# Fitting a nanobody to a DUF721 domain-containing protein

The binder covers a helical surface on a DUF721 domain-containing protein from Actinomycetota, where valines, leucines and aromatic rings lie alongside a glutamate and an arginine. All structures and outcomes here are computed predictions, with no binding measured.

Target sequence: MTPWQPDPPPDPGPRRLDESLDRLARGIGGPSATALGGVFTRWAEVVGEQVAAHATPLSLASGKLVVSVDHPTWATELRYLQSVVLGRLDEAVGQGVVRSLEVRVRPR

Starting nanobody: DVQLQASGGGSVQAGGSLRLSCVASQNGTIPLLMGWYRQVPGSQRERVALIMGDMPKDAGSVEGRFTISRDNAKNSIYLQMNNLKPEDSAVYYCRAFGSGEYWGQGTQVTVSS

Predicted structure:
Amino acid sequence: MTPWQPDPPPDPGPRRLDESLDRLARGIGGPSATALGGVFTRWAEVVGEQVAAHATPLSLASGKLVVSVDHPTWATELRYLQSVVLGRLDEAVGQGVVRSLEVRVRPR
Amino acid sequence: DVQLQASGGGSVQAGGSLRLSCVASQNGTIPLLMGWYRQVPGSQRERVALIMGDMPKDAGSVEGRFTISRDNAKNSIYLQMNNLKPEDSAVYYCRAFGSGEYWGQGTQVTVSS
Repeated sequence: MTPWQPDPPPDPGPRRLDESLDRLARGIGGPSATALGGVFTRWAEVVGEQVAAHATPLSLASGKLVVSVDHPTWATELRYLQSVVLGRLDEAVGQGVVRSLEVRVRPR
Repeated sequence: DVQLQASGGGSVQAGGSLRLSCVASQNGTIPLLMGWYRQVPGSQRERVALIMGDMPKDAGSVEGRFTISRDNAKNSIYLQMNNLKPEDSAVYYCRAFGSGEYWGQGTQVTVSS
């Protein structure tokens, strides 16, 4: 479930805000807000639930997805796997929605 | 701790194939993050493939000829090596990532021209 789940009609609440942002994003030529939200809601499907327990998406802007990991070793190896992750994201939420991966290590 | 046993090495003619196996000690799930490395005498170990969960990737230096895979039911990872070249001759090691570095014993691969 996304934090943007809709009500009927698709106007009030986080889902309706999400749909409004989607319309605005299309108007400026960027990916839809639904595609952007799909990156976060389908993350565990993309990388697998066990990997998702160690790697959390934080933000997506201008095609750059920032992911937080809980250990430096995971950061090194997730960066090595960037092309695999991006390919899976292309399949899950659309070509080019995420174009690069930035990995940060959570201190604790 | 994880104990790793690598096997499957041997001698093969150039163009041939080998499949390496690495079995992890069965005391729970195998590590999510594992890889294969190789070393020739006098050189540093070189990564040839990595697998994180079900996301595999081979190194560019192996030019798409090697495939890493995982079988959780057998607590194992594998390295399928195709179209082998003499420069692939090395001792191959499996590695698991955890609270420390865990390496298997090496298995020798020798490719003759």

Numbering is sequential along each chain, without an antibody scheme. At the start, the binder's CDR2 loop lays Leu50, Met52 and Met55 across a hydrophobic patch that includes target Val51, Leu81 and Val85. Binder Arg47 forms a salt bridge with target Glu77, as binder Asp54 does with target Arg88. Each round changes the running best, initially this nanobody, and is compared with it.

## Round 1

Q: What follows from changing proline 56 to isoleucine, phenylalanine 97 to asparagine and glycine 100 to arginine?

A: Predicted affinity rises, and all three changes carry forward. In CDR3, Asn97 keeps the phenylalanine's contact with target Thr73 but leaves Glu77, which gains a salt bridge from binder Arg95. Removing the ring may make room for that pairing, though no change is isolated. Binder Ile56 only skims the target, and Arg100 makes no lasting contact.

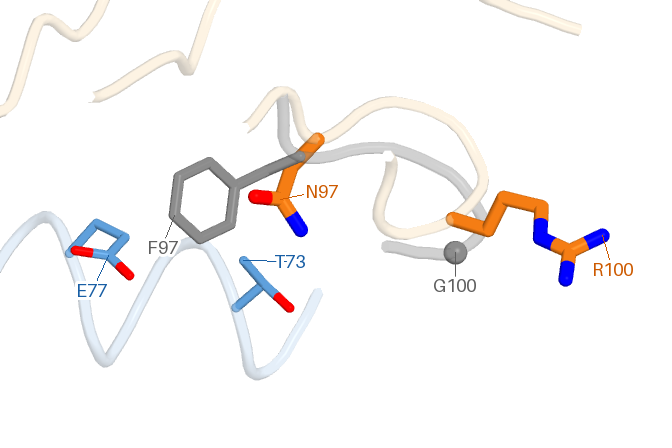
Phenylalanine 97 to asparagine and glycine 100 to arginine, with old side chains gray, new ones orange, and target Thr73 and Glu77 blue. In every panel, a dashed line is a polar contact in that particular model; the text goes by what most predictions agree on, which may be fewer bonds.

## Round 2

Q: How do leucine 32 to histidine, leucine 50 to glutamine and arginine 95 to lysine fare?

A: They bring a large predicted loss. In CDR1, His32 keeps target Gln50 but loses Val51 and Trp74. The binder's new Gln50 hydrogen-bonds to target Glu77 but gives up Leu81, and binder Lys95 drops the salt bridge to Glu77. Lost hydrophobic contact and lost charge pairing may both contribute.

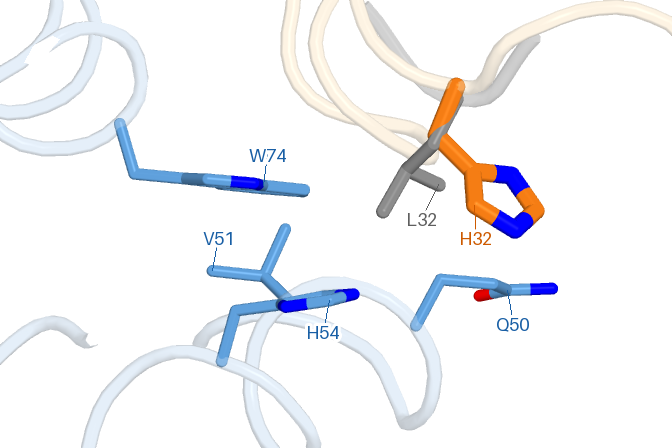
Leucine 32 to histidine, with target Gln50, Val51, His54 and Trp74.

## Round 3

Q: What does glycine 53 to isoleucine do alone?

A: The design ranks far worse. This CDR2 glycine lightly brushes target Val51, and the variant cannot be placed reliably on the target. The loop may need glycine's flexibility or small size.

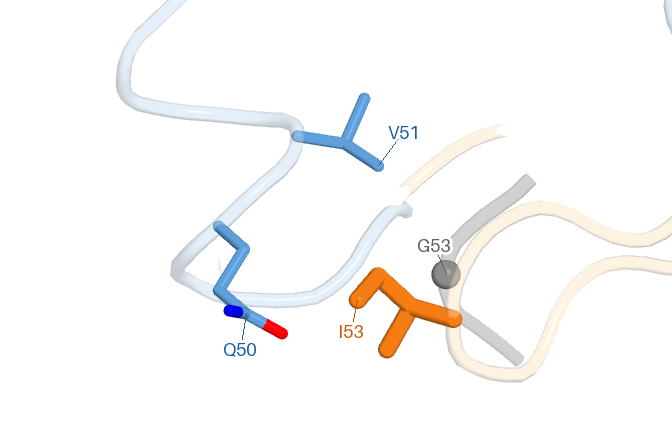
Glycine 53 to isoleucine, overlaid on the earlier pose, with target Gln50 and Val51.

## Round 4

Q: What happens with leucine 32 to histidine, leucine 50 to tryptophan and lysine 57 to leucine?

A: Predicted affinity falls sharply. The original leucines meet target residues including Trp74 and Leu81, while binder Lys57 hydrogen-bonds to the backbone of target Tyr80, which a leucine side chain cannot do. The variant has no dependable binding geometry, so its contacts cannot identify the cause.

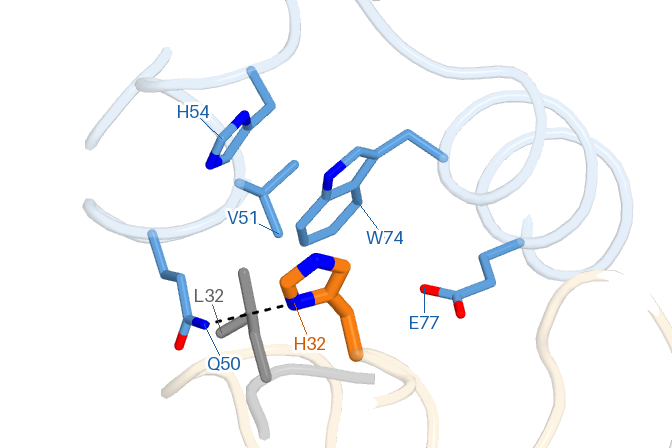
Leucine 32 to histidine, with target Gln50, Val51, His54, Trp74 and Glu77.

## Round 5

Q: How does the design respond to leucine 33 to isoleucine, leucine 50 to valine and lysine 57 to glutamate?

A: It underperforms in silico. Binder Ile33 adds contact with target Trp74, but the shorter Val50 loses target Glu77 and Leu81, keeping only Tyr80. Binder Glu57 trades the hydrogen bond to target Tyr80's backbone for one to Ser83. This round alone cannot separate these effects.

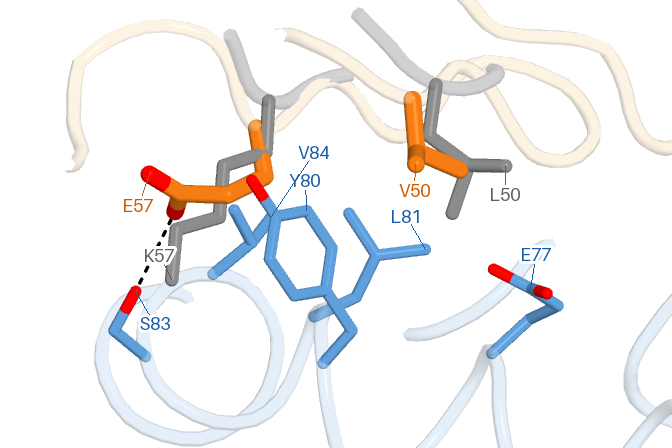
Lysine 57 to glutamate and leucine 50 to valine, with target Glu77, Tyr80, Leu81 and Ser83.

## Round 6

Q: What does leucine 33 to isoleucine do alone?

A: It outperforms the running best in silico and is kept. This CDR1 residue still meets target Glu77 and now reaches Trp74, while binder Asn97 gains a hydrogen bond to Glu77. Branching nearer the backbone probably fits the tryptophan better. The previous round's loss therefore seems to come from binder Val50, Glu57 or both.

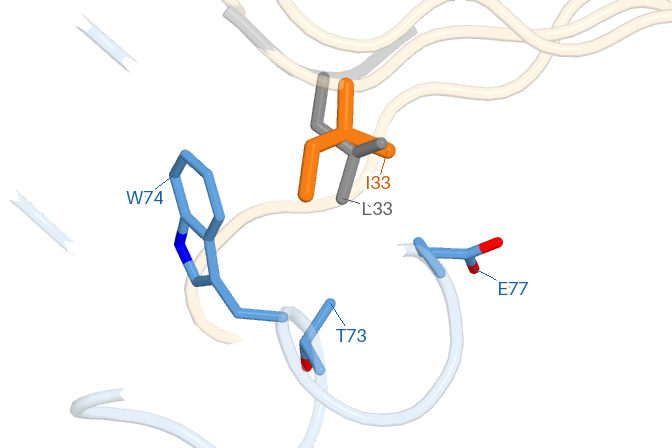
Leucine 33 to isoleucine, with target Thr73, Trp74 and Glu77.

## Round 7

Q: What comes of methionine 52 to glycine, isoleucine 56 to tryptophan and glycine 98 to lysine?

A: The combination is predicted to be very harmful, and no trustworthy pose emerges. Binder Met52 normally nestles among target Val51, Trp74, Glu77, Leu78 and Leu81, whereas the other two positions only graze the surface. Emptying that central site is a plausible cause, though the added bulk elsewhere could also matter.

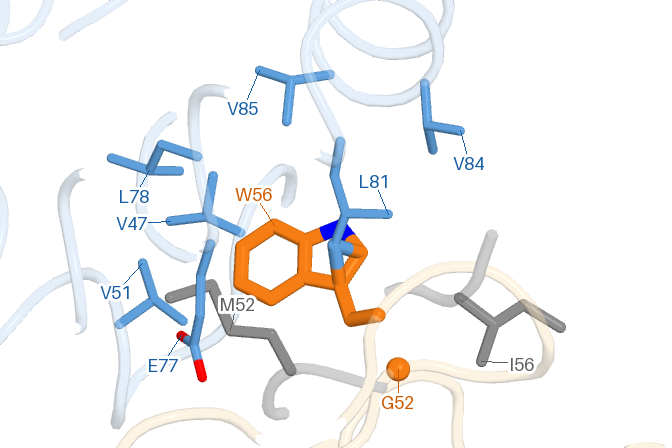
Isoleucine 56 to tryptophan and methionine 52 to glycine, with target Val51, Leu78, Leu81 and Val84.

## Round 8

Q: Where do leucine 32 to phenylalanine, isoleucine 33 to leucine and asparagine 97 to phenylalanine leave the design?

A: It ranks worse, and the binder shifts. Its Phe32 leaves the leucine's site for target Val47, Gly48 and Arg88, and its Leu33 moves to target Val51 and Leu81. Binder Phe97 lies against target Trp74 and Glu77, both of which binder Met52 loses. The larger rings may not fit the earlier arrangement together.

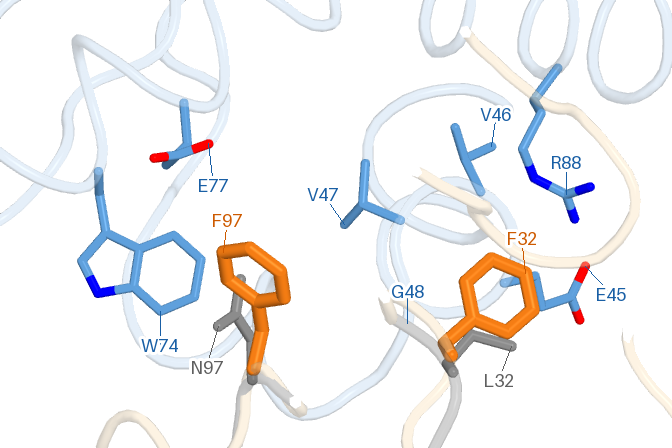
Leucine 32 and asparagine 97 to phenylalanine, with the old binder overlaid on the new pose beside target Val47, Trp74, Glu77 and Arg88.

## Round 9

Q: How do glycine 28 to isoleucine, isoleucine 30 to asparagine and methionine 34 to valine fare?

A: They give a predicted gain and join the running best. None of these CDR1 positions touches the target consistently beforehand, and afterward only Asn30 does, through a backbone hydrogen bond to target Gln50. Binder Leu32 adds target His54, while binder Asn97 exchanges target Thr73 and Glu77 for Trp74. The loop may settle more favorably, but no single change can take the credit.

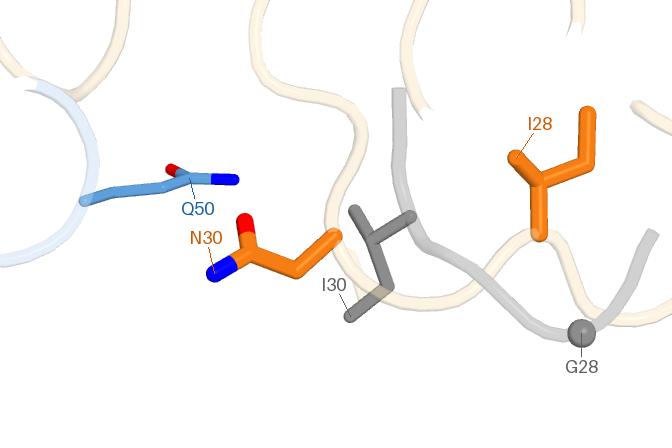
Isoleucine 30 to asparagine and glycine 28 to isoleucine, with target Gln50.

## Round 10

Q: What follows from aspartate 54 to tyrosine, lysine 57 to threonine and glycine 98 to serine?

A: Predicted affinity falls steeply. Binder Tyr54 rests on target Gly48, giving up the salt bridge and backbone hydrogen bond to Arg88. Binder Thr57 stays against target Tyr80 and Leu81 without the lysine's hydrogen bond, and binder Ser98 remains peripheral. Losing polar anchors in CDR2 is a likely explanation.

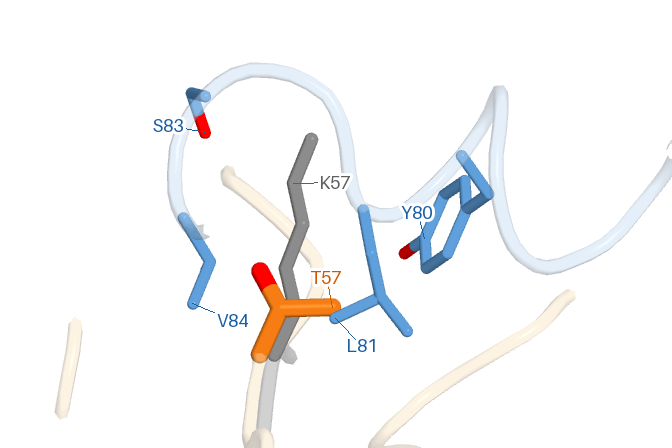
Lysine 57 to threonine, with target Tyr80, Leu81, Ser83 and Val84.

## Round 11

Q: What happens with leucine 32 to aspartate, isoleucine 33 to leucine and asparagine 97 to phenylalanine?

A: The variant ranks far worse. Binder Asp32 hydrogen-bonds to target Gln50 and His54 but loses Val51. Binder Leu33 loses target Trp74, while the new Phe97 spreads over target His71, Thr73 and Trp74. The added contacts may not repay the cost of putting a charge in a largely hydrophobic site.

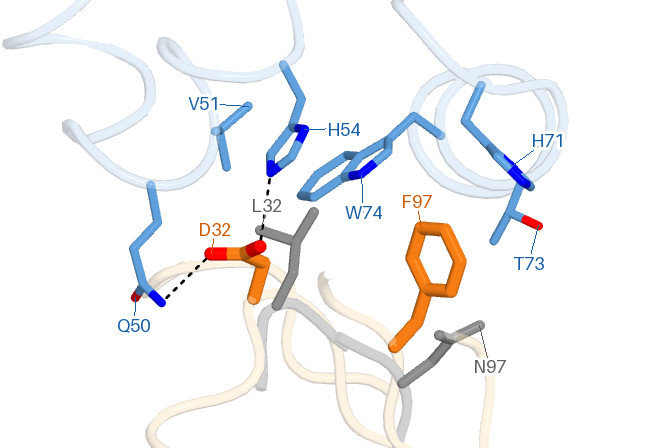
Leucine 32 to aspartate and asparagine 97 to phenylalanine, with target Gln50, His54, His71 and Trp74.

## Round 12

Q: What is the effect of leucine 32 to threonine, isoleucine 33 to alanine and aspartate 58 to phenylalanine?

A: The result is a predicted loss. Binder Thr32 retains only a faint touch on target Trp74, and binder Ala33 reaches only target Glu77. In CDR2, Phe58 hardly engages target Tyr80, just like the aspartate. The smaller CDR1 side chains probably leave the target's tryptophan poorly covered.

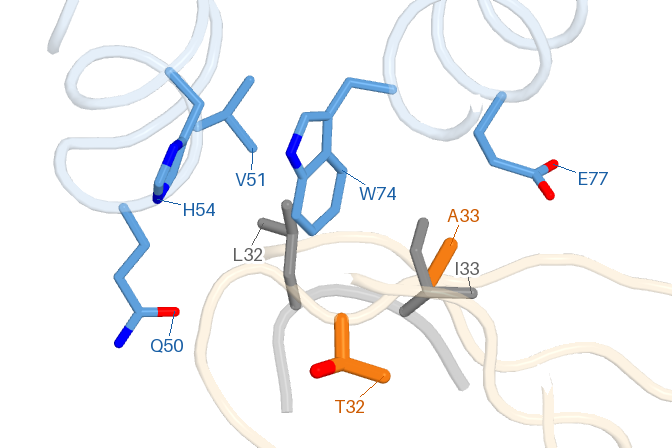
Leucine 32 to threonine and isoleucine 33 to alanine, with target Gln50, Val51, Trp74 and Glu77.

## Round 13

Q: How does the design respond to leucine 50 to alanine, isoleucine 56 to leucine and glycine 98 to serine?

A: It underperforms in silico by a wide margin. Binder Ala50 loses target Glu77 and Leu81, while position 56, formerly marginal, now meets target Val47, Val51 and Val85. Binder Met55 loses target Val51, and binder Asp54 loses its bonds to target Arg88. CDR2 appears to rearrange at the expense of its anchors, with little difference at binder position 98.

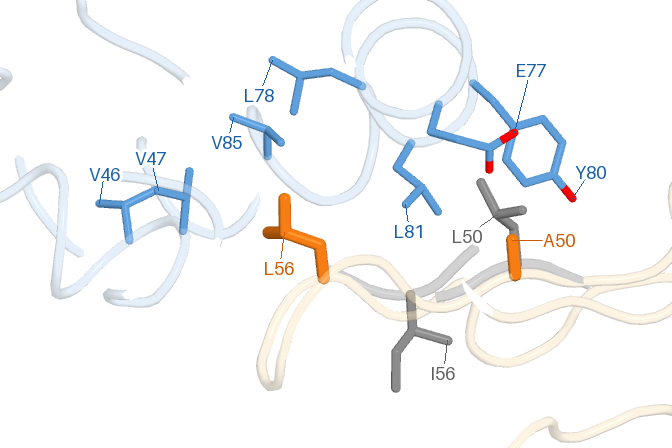
Isoleucine 56 to leucine and leucine 50 to alanine, with the old binder overlaid on the new pose beside target Val47, Glu77, Tyr80 and Val85.

## Round 14

Q: What does aspartate 54 to asparagine do alone?

A: It is predicted to be harmless, ranking about the same, and is not kept. Binder Asn54 preserves the backbone hydrogen bond to target Arg88 and replaces the salt bridge with a hydrogen bond. A neutral polar partner seems sufficient for this arginine.

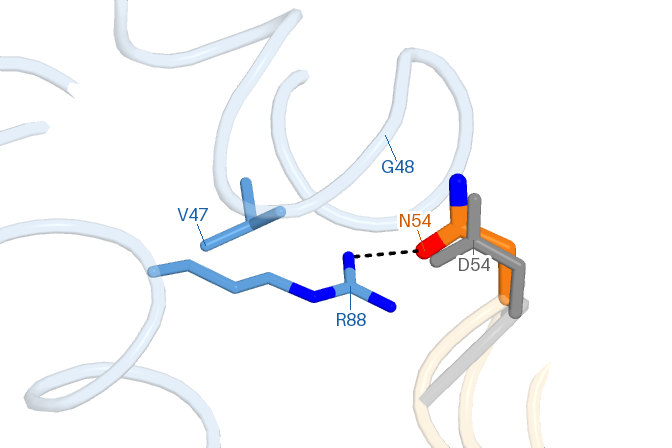
Aspartate 54 to asparagine, with target Val47, Gly48 and Arg88.

## Round 15

Q: What comes of leucine 32 to phenylalanine, aspartate 58 to proline and glycine 98 to arginine?

A: A large predicted loss follows. Neither Phe32 nor Arg98 holds a stable contact with the target, and binder Pro58 stays marginal. Binder Asn30 also loses its bond to target Gln50, and binder Asn97 leaves target Trp74. The bulkier residues may loosen CDR1 and CDR3, although proline could also strain the backbone.

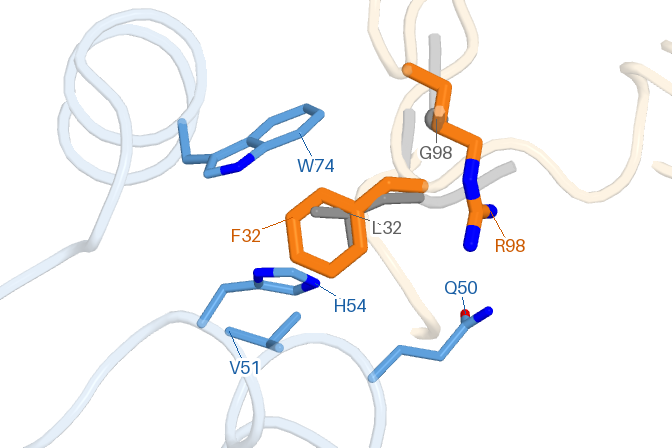
Leucine 32 to phenylalanine and glycine 98 to arginine, with target Gln50, Val51, His54 and Trp74.

## Round 16

Q: How does asparagine 97 to histidine fare?

A: Predicted affinity is essentially unchanged, so the running best keeps asparagine. Binder His97 maintains contact with target Trp74 and adds Thr73. The position apparently accommodates a polar ring without profiting from the extra contact.

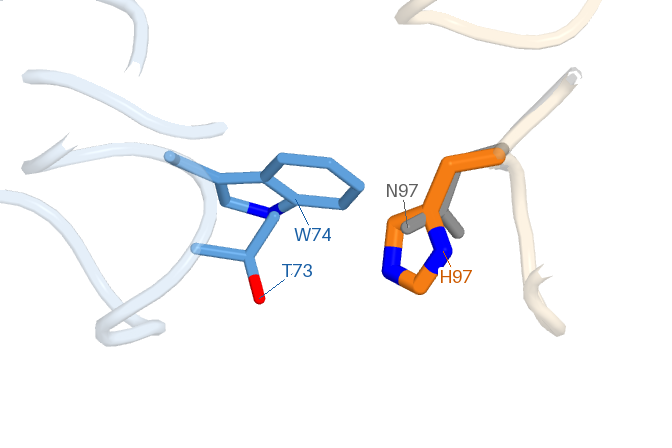
Asparagine 97 to histidine, with target Thr73 and Trp74.

## Round 17

Q: What happens with leucine 32 to phenylalanine, isoleucine 33 to leucine and glycine 98 to arginine?

A: This set ranks far worse. Binder Phe32 keeps target Gln50 and Trp74 but loses Val51 and His54. Binder Leu33 loses target Trp74, which the new Arg98 merely brushes, as the glycine does. This suggests that CDR1 needs a particular shape as well as hydrophobicity.

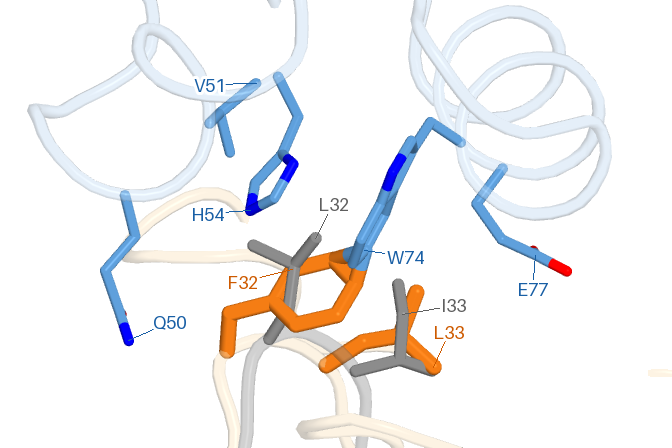
Leucine 32 to phenylalanine and isoleucine 33 to leucine, with target Val51, His54, Trp74 and Glu77.

## Round 18

Q: What follows from glycine 53 to phenylalanine, lysine 57 to asparagine and arginine 95 to tyrosine?

A: Together they are predicted to be very harmful, leaving the binder's placement uncertain. They replace a glycine lying close to target Gln50 and Val51, the lysine bonded to target Tyr80 and an arginine paired with target Glu77. Round 3 suggests that bulk at binder position 53 could be enough to explain this.

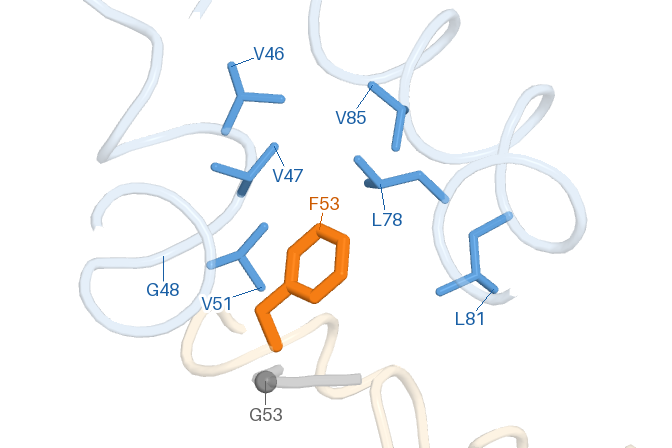
Glycine 53 to phenylalanine, with target Val47, Val51, Leu78 and Leu81.

## What this target wants from a binder

The overall best is the design from round 9, which also carries the changes from rounds 1 and 6. It ranks far better than the start, and its interface is predicted with confidence.

Final nanobody: DVQLQASGGGSVQAGGSLRLSCVASQNITNPLIVGWYRQVPGSQRERVALIMGDMIKDAGSVEGRFTISRDNAKNSIYLQMNNLKPEDSAVYYCRANGSREYWGQGTQVTVSS

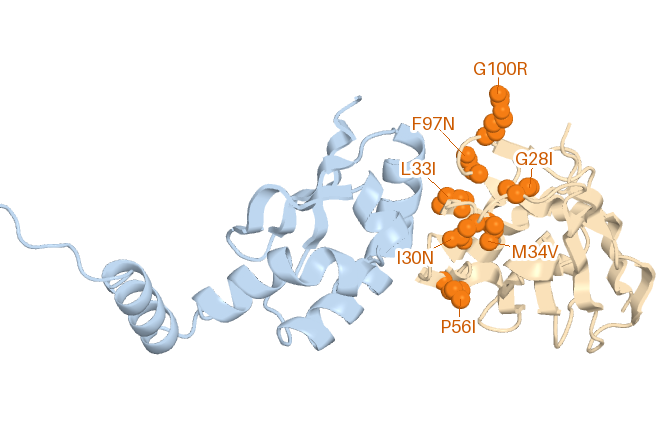
The final complex, with the target pale blue, the binder pale orange and side chains that differ from the start as orange spheres.

The predictions favor a hydrophobic core of aliphatic and methionine side chains. Binder Leu32 and Ile33 cover target Trp74, while binder Leu50, Met52 and Met55 surround target Leu81. Isoleucine at 33 is the only gain traced to a single change.

Around that core, they favor polar partners: binder Arg47 and Arg95 for target Glu77, binder Lys57 and the Ala59 backbone for target Tyr80, and a backbone hydrogen bond between binder Asn30 and target Gln50. Aspartate or asparagine at binder position 54 serves target Arg88, and asparagine or histidine at 97 suits target Trp74.

The predictions disfavor bulk in place of binder Gly53. They also argue against polar or aromatic replacements for binder Leu32 and Leu50, and against shortening Ile33, Leu50 or Met52, although that evidence comes from combined changes. The favored binder keeps its hydrophobic core closely fitted and its polar anchors in place.